# Substitutions in a minibinder against GreA

The target was transcription elongation factor GreA from Bacilli.

Target sequence: MVDKVYPMTLEGKEKLENELEELKTVKRKEIVERIKIARGFGDLSENSEYESAKDEQAFVEGRITTIETMIRFAQIIDNNGVDKDEVSIGKSITFIEMPDGEEETYTIVGSAEADPFSGKISNESPIAKSLIGKKLGEMATVSTPGGDMEVKIVKVS

Starting binder sequence: RRRRSSSFVTSAEVRDLIERVIDDPDAPPLLRFHLRWMRDEFPDADEEQYARIFYLLFPIDPDTFFALVRARQ

Predicted structure:
């Protein structure tokens, strides 16, 4: 089934397009040059640089293919008509774990923009699924591998 | 010196990132919690297995996960 789509903001798509351009016009060219230089020698240290350059080439080409797929099947998020207080993809959500947890803030994005290390969680994640459609001030139960947690939404932006 | 065809990071690099995030008080709390769970429940997982387990918690394409690991080395 070839129906995967990649929800993203216009900003997120532009970032992917910029990365793709850099990979194609800068990184790919640099790697080809590294390989040419490494092939010109042929001792053990040059073989190590050749192997390193080939690994980087594989990484760059794989990343290019992945980004091209994400852009090709991009679905741009349109929050027109969504209540400003409603949790939806493209918004930042602050919540408190009840009864006395600290505030935590996460931005809900599509999988192509996801970076959980920066607090950008996919709309397909368990916590995002539990929060989407809720409104400022509402309680929600979030399922985690360690059990359920109760949260209160304190900010939507 | 065997390279895995589907990843460009080693299992040691993934484990190192996991430990650094668990120990970082400024990292997102849900991420810290779930990475601790991953480490403790799957201590012998390789980088591809960790990418798949991570996907269940925080869906991103496996290549994106490896790119994030590599960028944070």
């Amino acid at each position: 089934m070839v129906d995967k789509v990649y929800p993203m903001t216009l900003e997120g798509k532009e970032k992917l397009e910029n990365e793709l351009e850099e990979l194609k016009t800068v990184k790919r060219k640099e790697i080809v040059e590294r390989i040419k230089i490494a092939r010109g020698f042929g001792d053990l240290s040059e073989n190590s640089e050749y192997e390193s350059a080939k690994d980087e080439q594989a990484f760059v080409e794989g990343r290019i293919t992945t980004i091209e797929t994400m852009i090709r099947f991009a679905q741009i998020i349109d929050n027109n008509g969504v209540d400003k207080d409603e949790v939806s993809i493209g918004k930042s959500i602050t919540f408190i774990e009840m009864p006395d947890g600290e505030e935590e803030t996460y931005t809900i994005v599509g999988s192509a923009e996801a970076d959980p290390f920066s607090g950008k969680i996919s709309n397909e994640s368990p916590i995002a699924k539990s929060l989407i459609g809720k409104k400022l001030g509402e309680m929600a139960t979030v399922s985690t591998p360690g059990g359920d947690m109760e949260v209160k939404i304190v900010k939507v932006s | 010196r065997r390279r895995r065809s589907s990843s460009f990071v080693t299992s040691a690099e993934v484990r190192d990132l996991i430990e650094r995030v668990i120990d970082d008080p400024d990292a997102p709390p849900l991420l810290r919690f779930h990475l601790r769970w991953m480490r403790d429940e799957f201590p012998d997982a390789d980088e591809e297995q960790y990418a798949r387990i991570f996907y269940l918690l925080f869906p991103i394409d496996p290549d994106t996960f490896f790119a994030l690991v590599r960028a944070r080395q």

All structures and binding effects described here were predicted by computation, and none was measured.

## Around the end of helix 3

The first mutant, P59G, changed the loop after the binder's helix 3, where Pro59 rested against the target's Glu124 and Ser125. The predicted effect was positive, and the mutant became the working design. Gly59 gave up those contacts and made a backbone hydrogen bond to target Ser122, while binder Tyr55 gained a hydrogen bond to target Glu124 and contacts near the start of helix 2 rearranged. Glycine has a backbone NH and a flexibility that proline lacks, which probably let the loop settle into a better position.

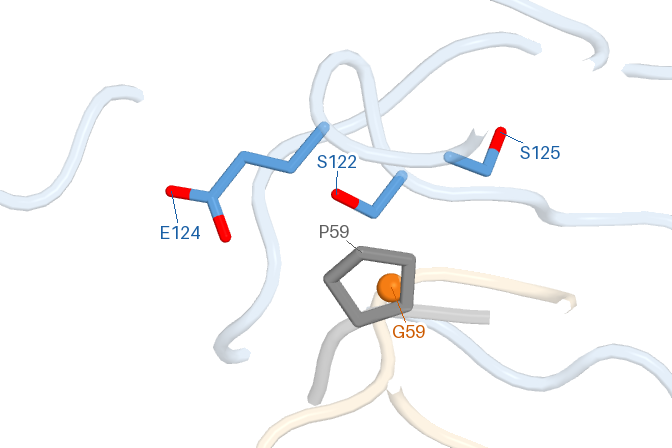
P59G beside target Ser122, Glu124 and Ser125, with the old side chain in gray, the new residue in orange and target residues in blue. In every panel, a dashed line is a polar contact in that particular model; the text goes by what most predictions agree on, which may be fewer bonds.

Next door in helix 3, F58T replaced a phenylalanine that touched target Pro116 and shared a backbone hydrogen bond with target Ser122. By the model, this mutant was far less likely to bind, and Phe58 stayed. The binder could not be placed reliably on GreA, so no new contacts could be read. A small, polar threonine may have been unable to fill the space left by the ring.

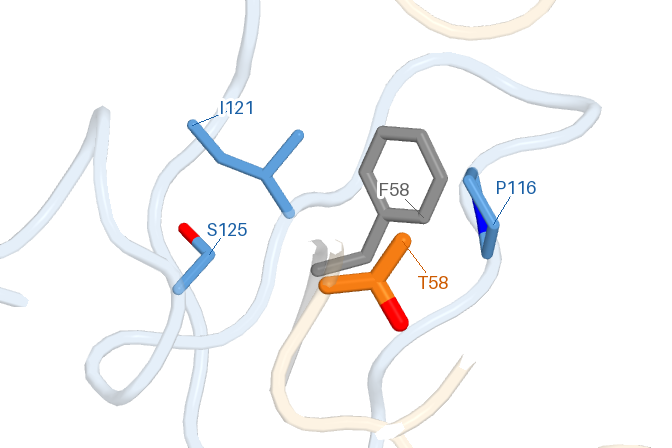
F58T with target Pro116, Ile121 and Ser125.

## The target loop around Phe117

Binder Arg72, in helix 4, formed a salt bridge with the target's Asp115, lay against Phe117 and hydrogen-bonded to Ser118. The substitution R72Q had a negative predicted effect and was dropped. Gln72 found no lasting partner on the target. Being shorter and neutral, it probably lacked both the reach and the charge that suited this loop.

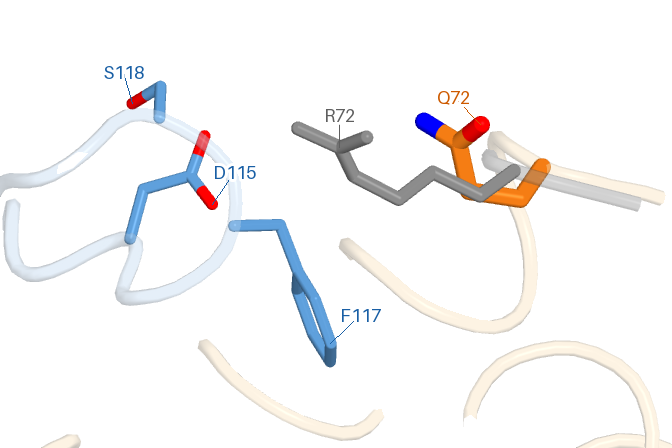
R72Q with target Asp115, Phe117 and Ser118.

L31T altered binder helix 2, where Leu31 touched the target's Pro116 and Phe117 and made a backbone hydrogen bond to Tyr106. The model rated the mutant more likely to bind, and L31T joined P59G in the working design. Thr31 still touched both rings and added a hydrogen bond to the backbone of Pro116. The bond to Tyr106 passed to binder Leu30, binder Pro28 reached target Phe117 and Gly119, and binder Arg72 lost its bond to target Ser118. Threonine likely suited the site because it offered a methyl group for packing and a hydroxyl for the loop's backbone.

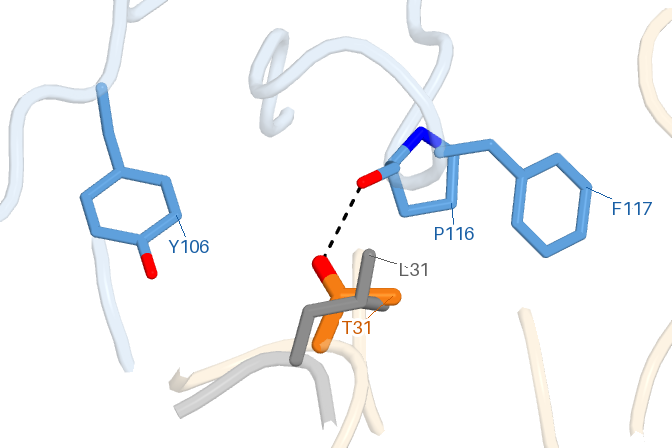
L31T with target Tyr106, Pro116 and Phe117.

## Helix 4 and the loop leading into it

R70I exchanged a helix 4 arginine that paired with target Glu56 in a salt bridge and leaned on target Phe59. Its predicted effect was positive, making the working design P59G+L31T+R70I. Ile70 kept only the Phe59 contact. Near the binder's N terminus, Arg3 gained a salt bridge to target Glu51 and contact with target Lys54, Ser5 reached Phe59, and Phe8 left target Ala58. The old salt bridge was apparently dispensable, and a compact hydrophobic side chain may have suited the aromatic ring better.

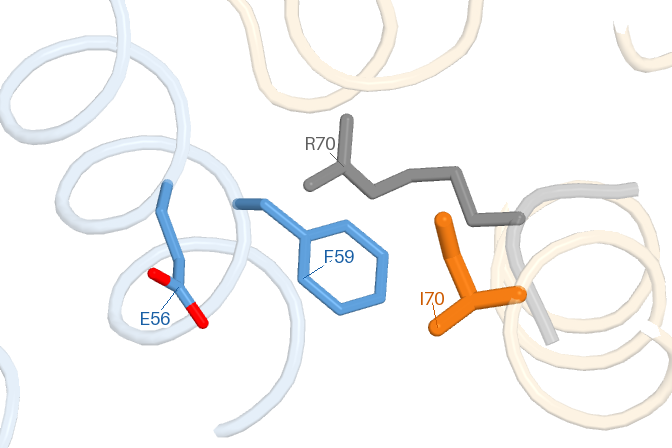
R70I with target Glu56 and Phe59.

About one helical turn earlier, binder Ala67 sat against target Arg63. With A67I, the binder was far less likely to bind by the model, so alanine was retained. Ile67 still met Arg63, but binder Arg3 lost its hold on target Glu51, Lys54 and Asp55. The larger side chain may have crowded a close approach between the two helices.

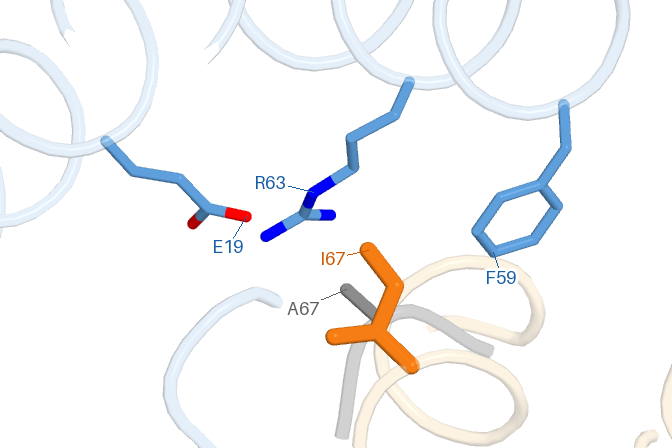
A67I with target Glu19, Phe59 and Arg63.

D61P fell in the loop before helix 4, where binder Asp61 touched the target's Met70 and Ser111 and bonded to Ser111 backbone to backbone. The predicted effect was negative, and the mutant was set aside. Pro61 only grazed Ser111, and binder Arg3 lost the same contacts again, although binder Ile60 reached target Pro116. Proline's rigid ring and missing NH probably disrupted the backbone pairing.

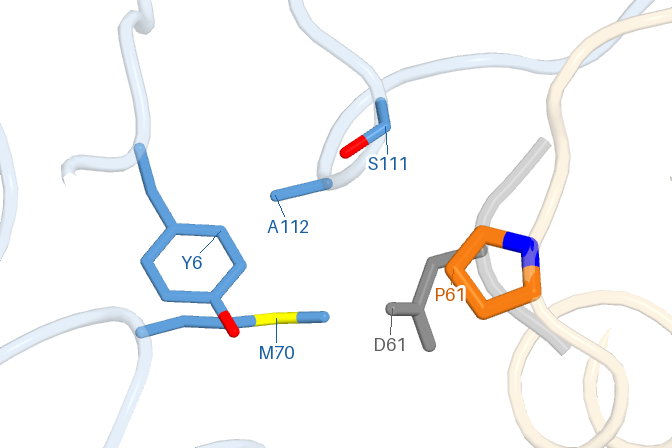
D61P with target Tyr6, Met70, Ser111 and Ala112.

I70V trimmed a carbon from the binder isoleucine lying against target Phe59. Predicted binding was essentially unchanged, and the working design kept Ile70. Valine made the same contact, suggesting that either branched hydrophobic side chain could serve there.

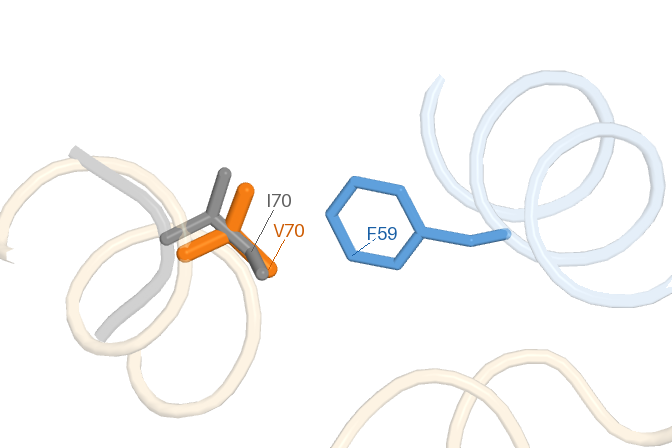
I70V with target Phe59.

## Along helices 2, 3 and 4

In binder helix 2, F33R replaced a ring that rested on target Thr144. The model judged this mutant less likely to bind, and it was not kept. Arg33 traded that contact for a salt bridge with target Glu97. Binder Ile60 gained contact with target Pro116, while binder Arg3 left target Glu51 and Lys54, and binder Ser5 left target Phe59. Surface salt bridges compete with water, so the new pair may not have repaid the lost packing.

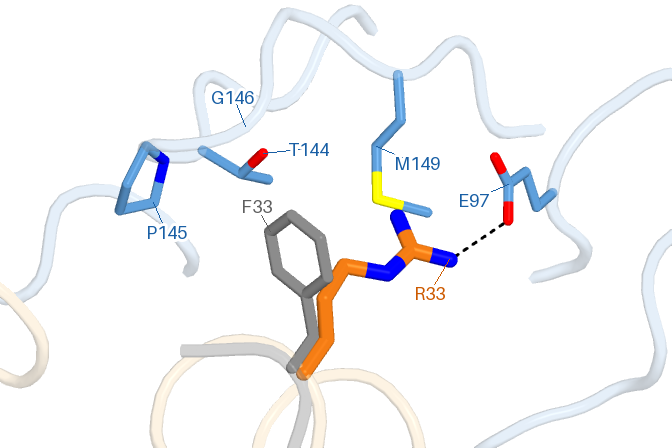
F33R with target Glu97, Thr144, Pro145, Gly146 and Met149.

R72G removed the helix 4 side chain that still formed a salt bridge with target Asp115 and lay against target Phe117. The predicted effect was strongly negative, and Arg72 remained. Gly72 made no persistent contact with GreA, and binder His34 lost touch with target Ile127. As with glutamine, losing arginine's charge and reach was the likely cause, and glycine may also have loosened the end of the helix.

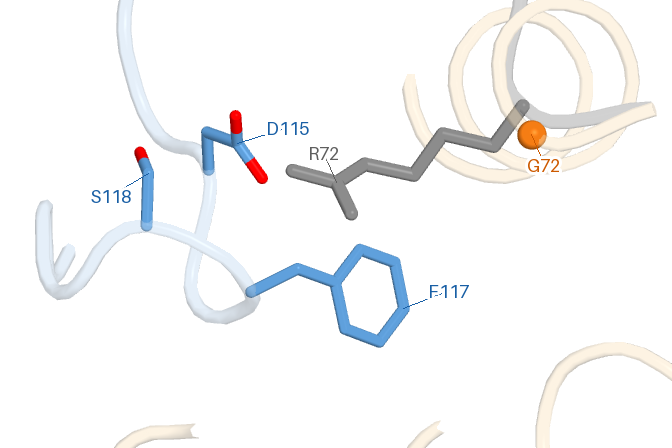
R72G with target Asp115, Phe117 and Ser118.

A67L put leucine in place of the binder alanine facing target Arg63. Binding became far less likely by the model, and the substitution was discarded. Leu67 touched Arg63, while binder Arg3 came away from target Glu51, Lys54 and Asp55. Leucine is comfortable in helices, so the result it shared with isoleucine pointed to bulk as the probable problem.

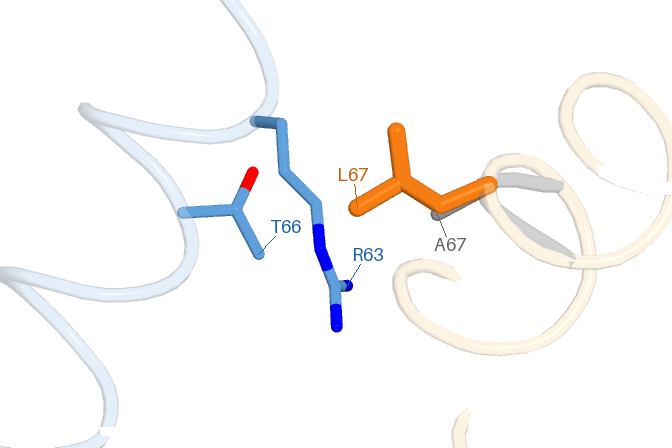
A67L with target Arg63 and Thr66, the old binder overlaid on the new pose.

Binder Leu56, in helix 3, only brushed target Pro126. L56F made no appreciable difference to predicted binding and was not adopted. Phe56 touched Pro126 just as lightly, so the ring seemed to have little to engage. Binder Arg3 lost its contacts with target Glu51, Lys54 and Asp55 here too, which suggested that their loss alone did not explain the setbacks in other mutants.

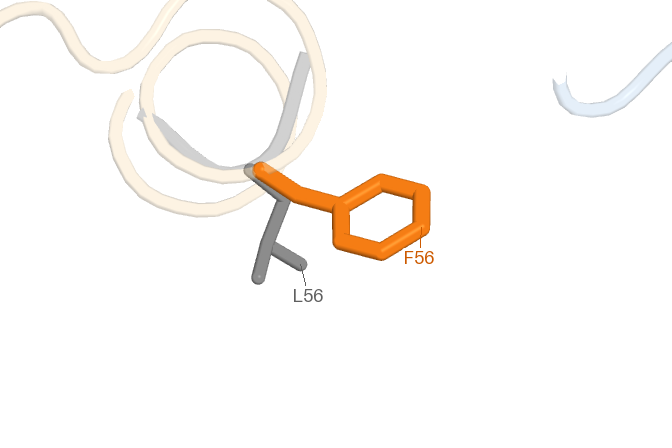
L56F, with no target residue near enough to be drawn.

## The N-terminal loop and the contacts from Tyr106 to Phe117

S5H changed a serine in the binder's N-terminal loop that lay against target Phe59. The predicted effect was about neutral, and Ser5 stayed. His5 touched both Phe59 and target Gly62, and binder Asp63 gained a hydrogen bond to target Thr66. The contacts did not explain why these additions brought no clear benefit.

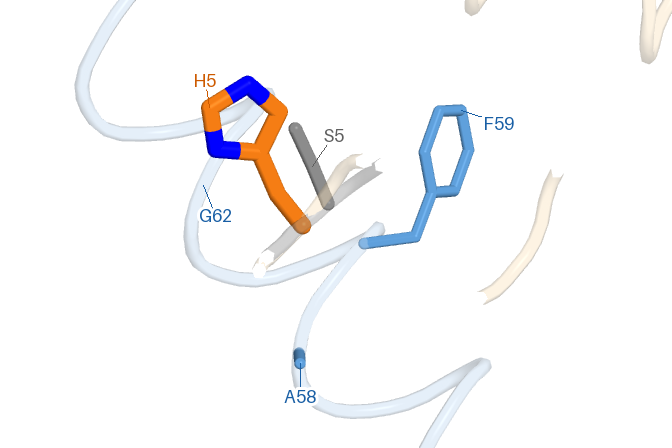
S5H with target Ala58, Phe59 and Gly62.

T31L restored the original leucine in helix 2, where binder Thr31 touched target Pro116 and Phe117 and hydrogen-bonded to the Pro116 backbone. The model found the mutant far less likely to bind, so threonine was kept. Leu31 retained contact with Pro116 and made a backbone hydrogen bond to target Tyr106, but lost Phe117 and the bond to Pro116. Binder Arg72 regained its bond to target Ser118, while binder Arg3 left target Glu51, Lys54 and Asp55. Together with L31T, this supported the inference that a small side chain bearing a hydroxyl fitted the site.

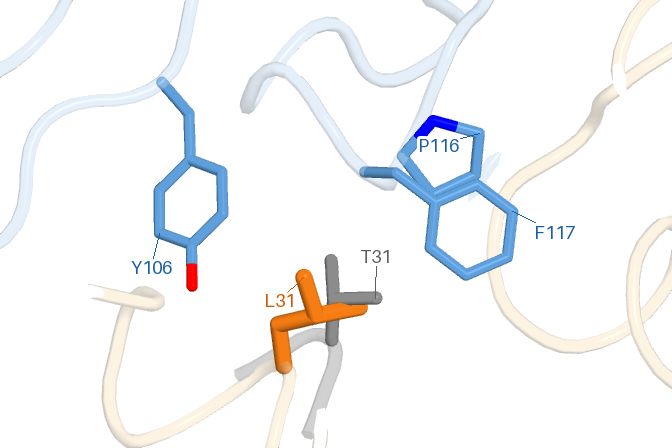
T31L with target Tyr106, Pro116 and Phe117.

Phe8, in the binder's N-terminal loop, spread across the target's Asp55, Glu56 and Phe59. F8L had a negative predicted effect and was left out. Leu8 held Glu56 and Phe59 but no longer reached Asp55. Binder Arg3 settled against Asp55 and lost its salt bridge to target Glu51, and binder Ser5 came off Phe59. The broad, flat ring probably covered this helical surface better than leucine could.

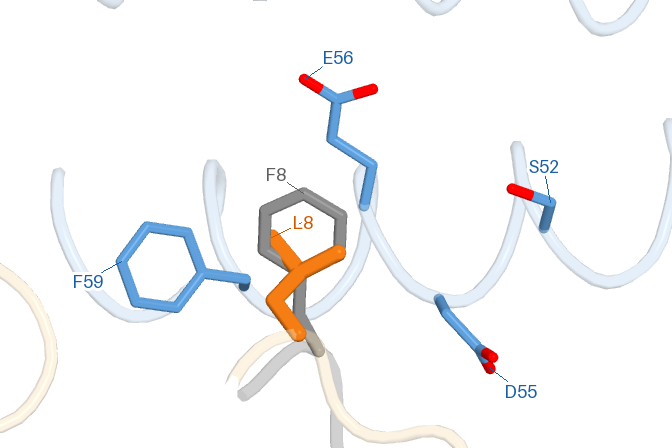
F8L with target Ser52, Asp55, Glu56 and Phe59.

D61Q placed glutamine at the binder loop position where aspartate touched target Met70 and Ser111 and paired with the Ser111 backbone. By the model it was less likely to bind, and Asp61 was retained. Gln61 made only a glancing contact with target Glu124. Binder Arg3 also left target Glu51 and Lys54, and binder Ser5 left target Phe59. Glutamine has a backbone NH yet lost the pairing as proline had, so aspartate's short, charged side chain may itself have helped position the loop.

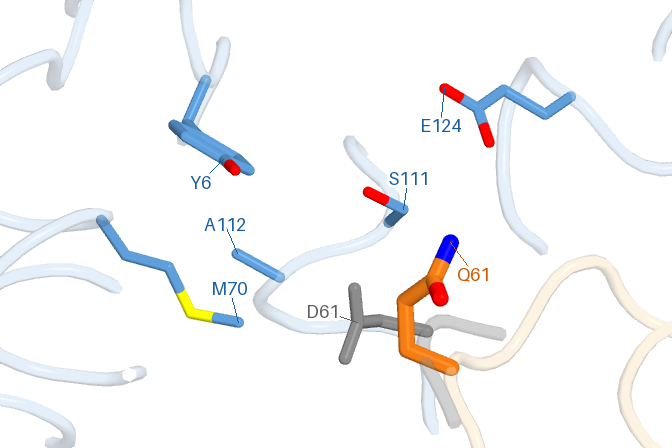
D61Q with target Tyr6, Met70, Ser111, Ala112 and Glu124.

## The interface as a whole

The best design was P59G+L31T+R70I. By the model it was far more likely to bind than the starting binder, and its interface was predicted with confidence.

Final binder sequence: RRRRSSSFVTSAEVRDLIERVIDDPDAPPLTRFHLRWMRDEFPDADEEQYARIFYLLFGIDPDTFFALVIARQ

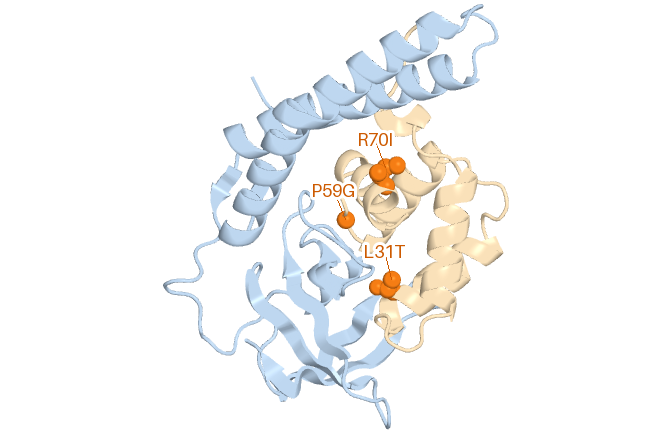
The final complex, with GreA in pale blue, the binder in pale orange and the substituted residues of P59G+L31T+R70I as orange spheres.

The predictions favored a binder that gripped GreA's loop from Ser111 to Ser122 with both nonpolar packing and hydrogen bonds to its backbone. On the binder, that meant an aromatic Phe58 against target Pro116, a small hydroxyl-bearing Thr31 beside it, and a long, positive Arg72 reaching target Asp115 and Phe117. A flexible Gly59 and a short, acidic Asp61 were favored where the binder's backbone met target Ser122 and Ser111.

Along the target helix carrying Phe59, the predictions favored an aromatic ring at binder position 8, isoleucine or valine at 70, and a small alanine at 67 opposite target Arg63. Near target Thr144 they preferred phenylalanine to arginine at binder position 33, while positions 5 and 56 tolerated the substitutions tried. They argued most strongly against bulk at 67, threonine at 58, glycine at 72 and a return to leucine at 31, and they showed that an added salt bridge or contact did not by itself make a better design.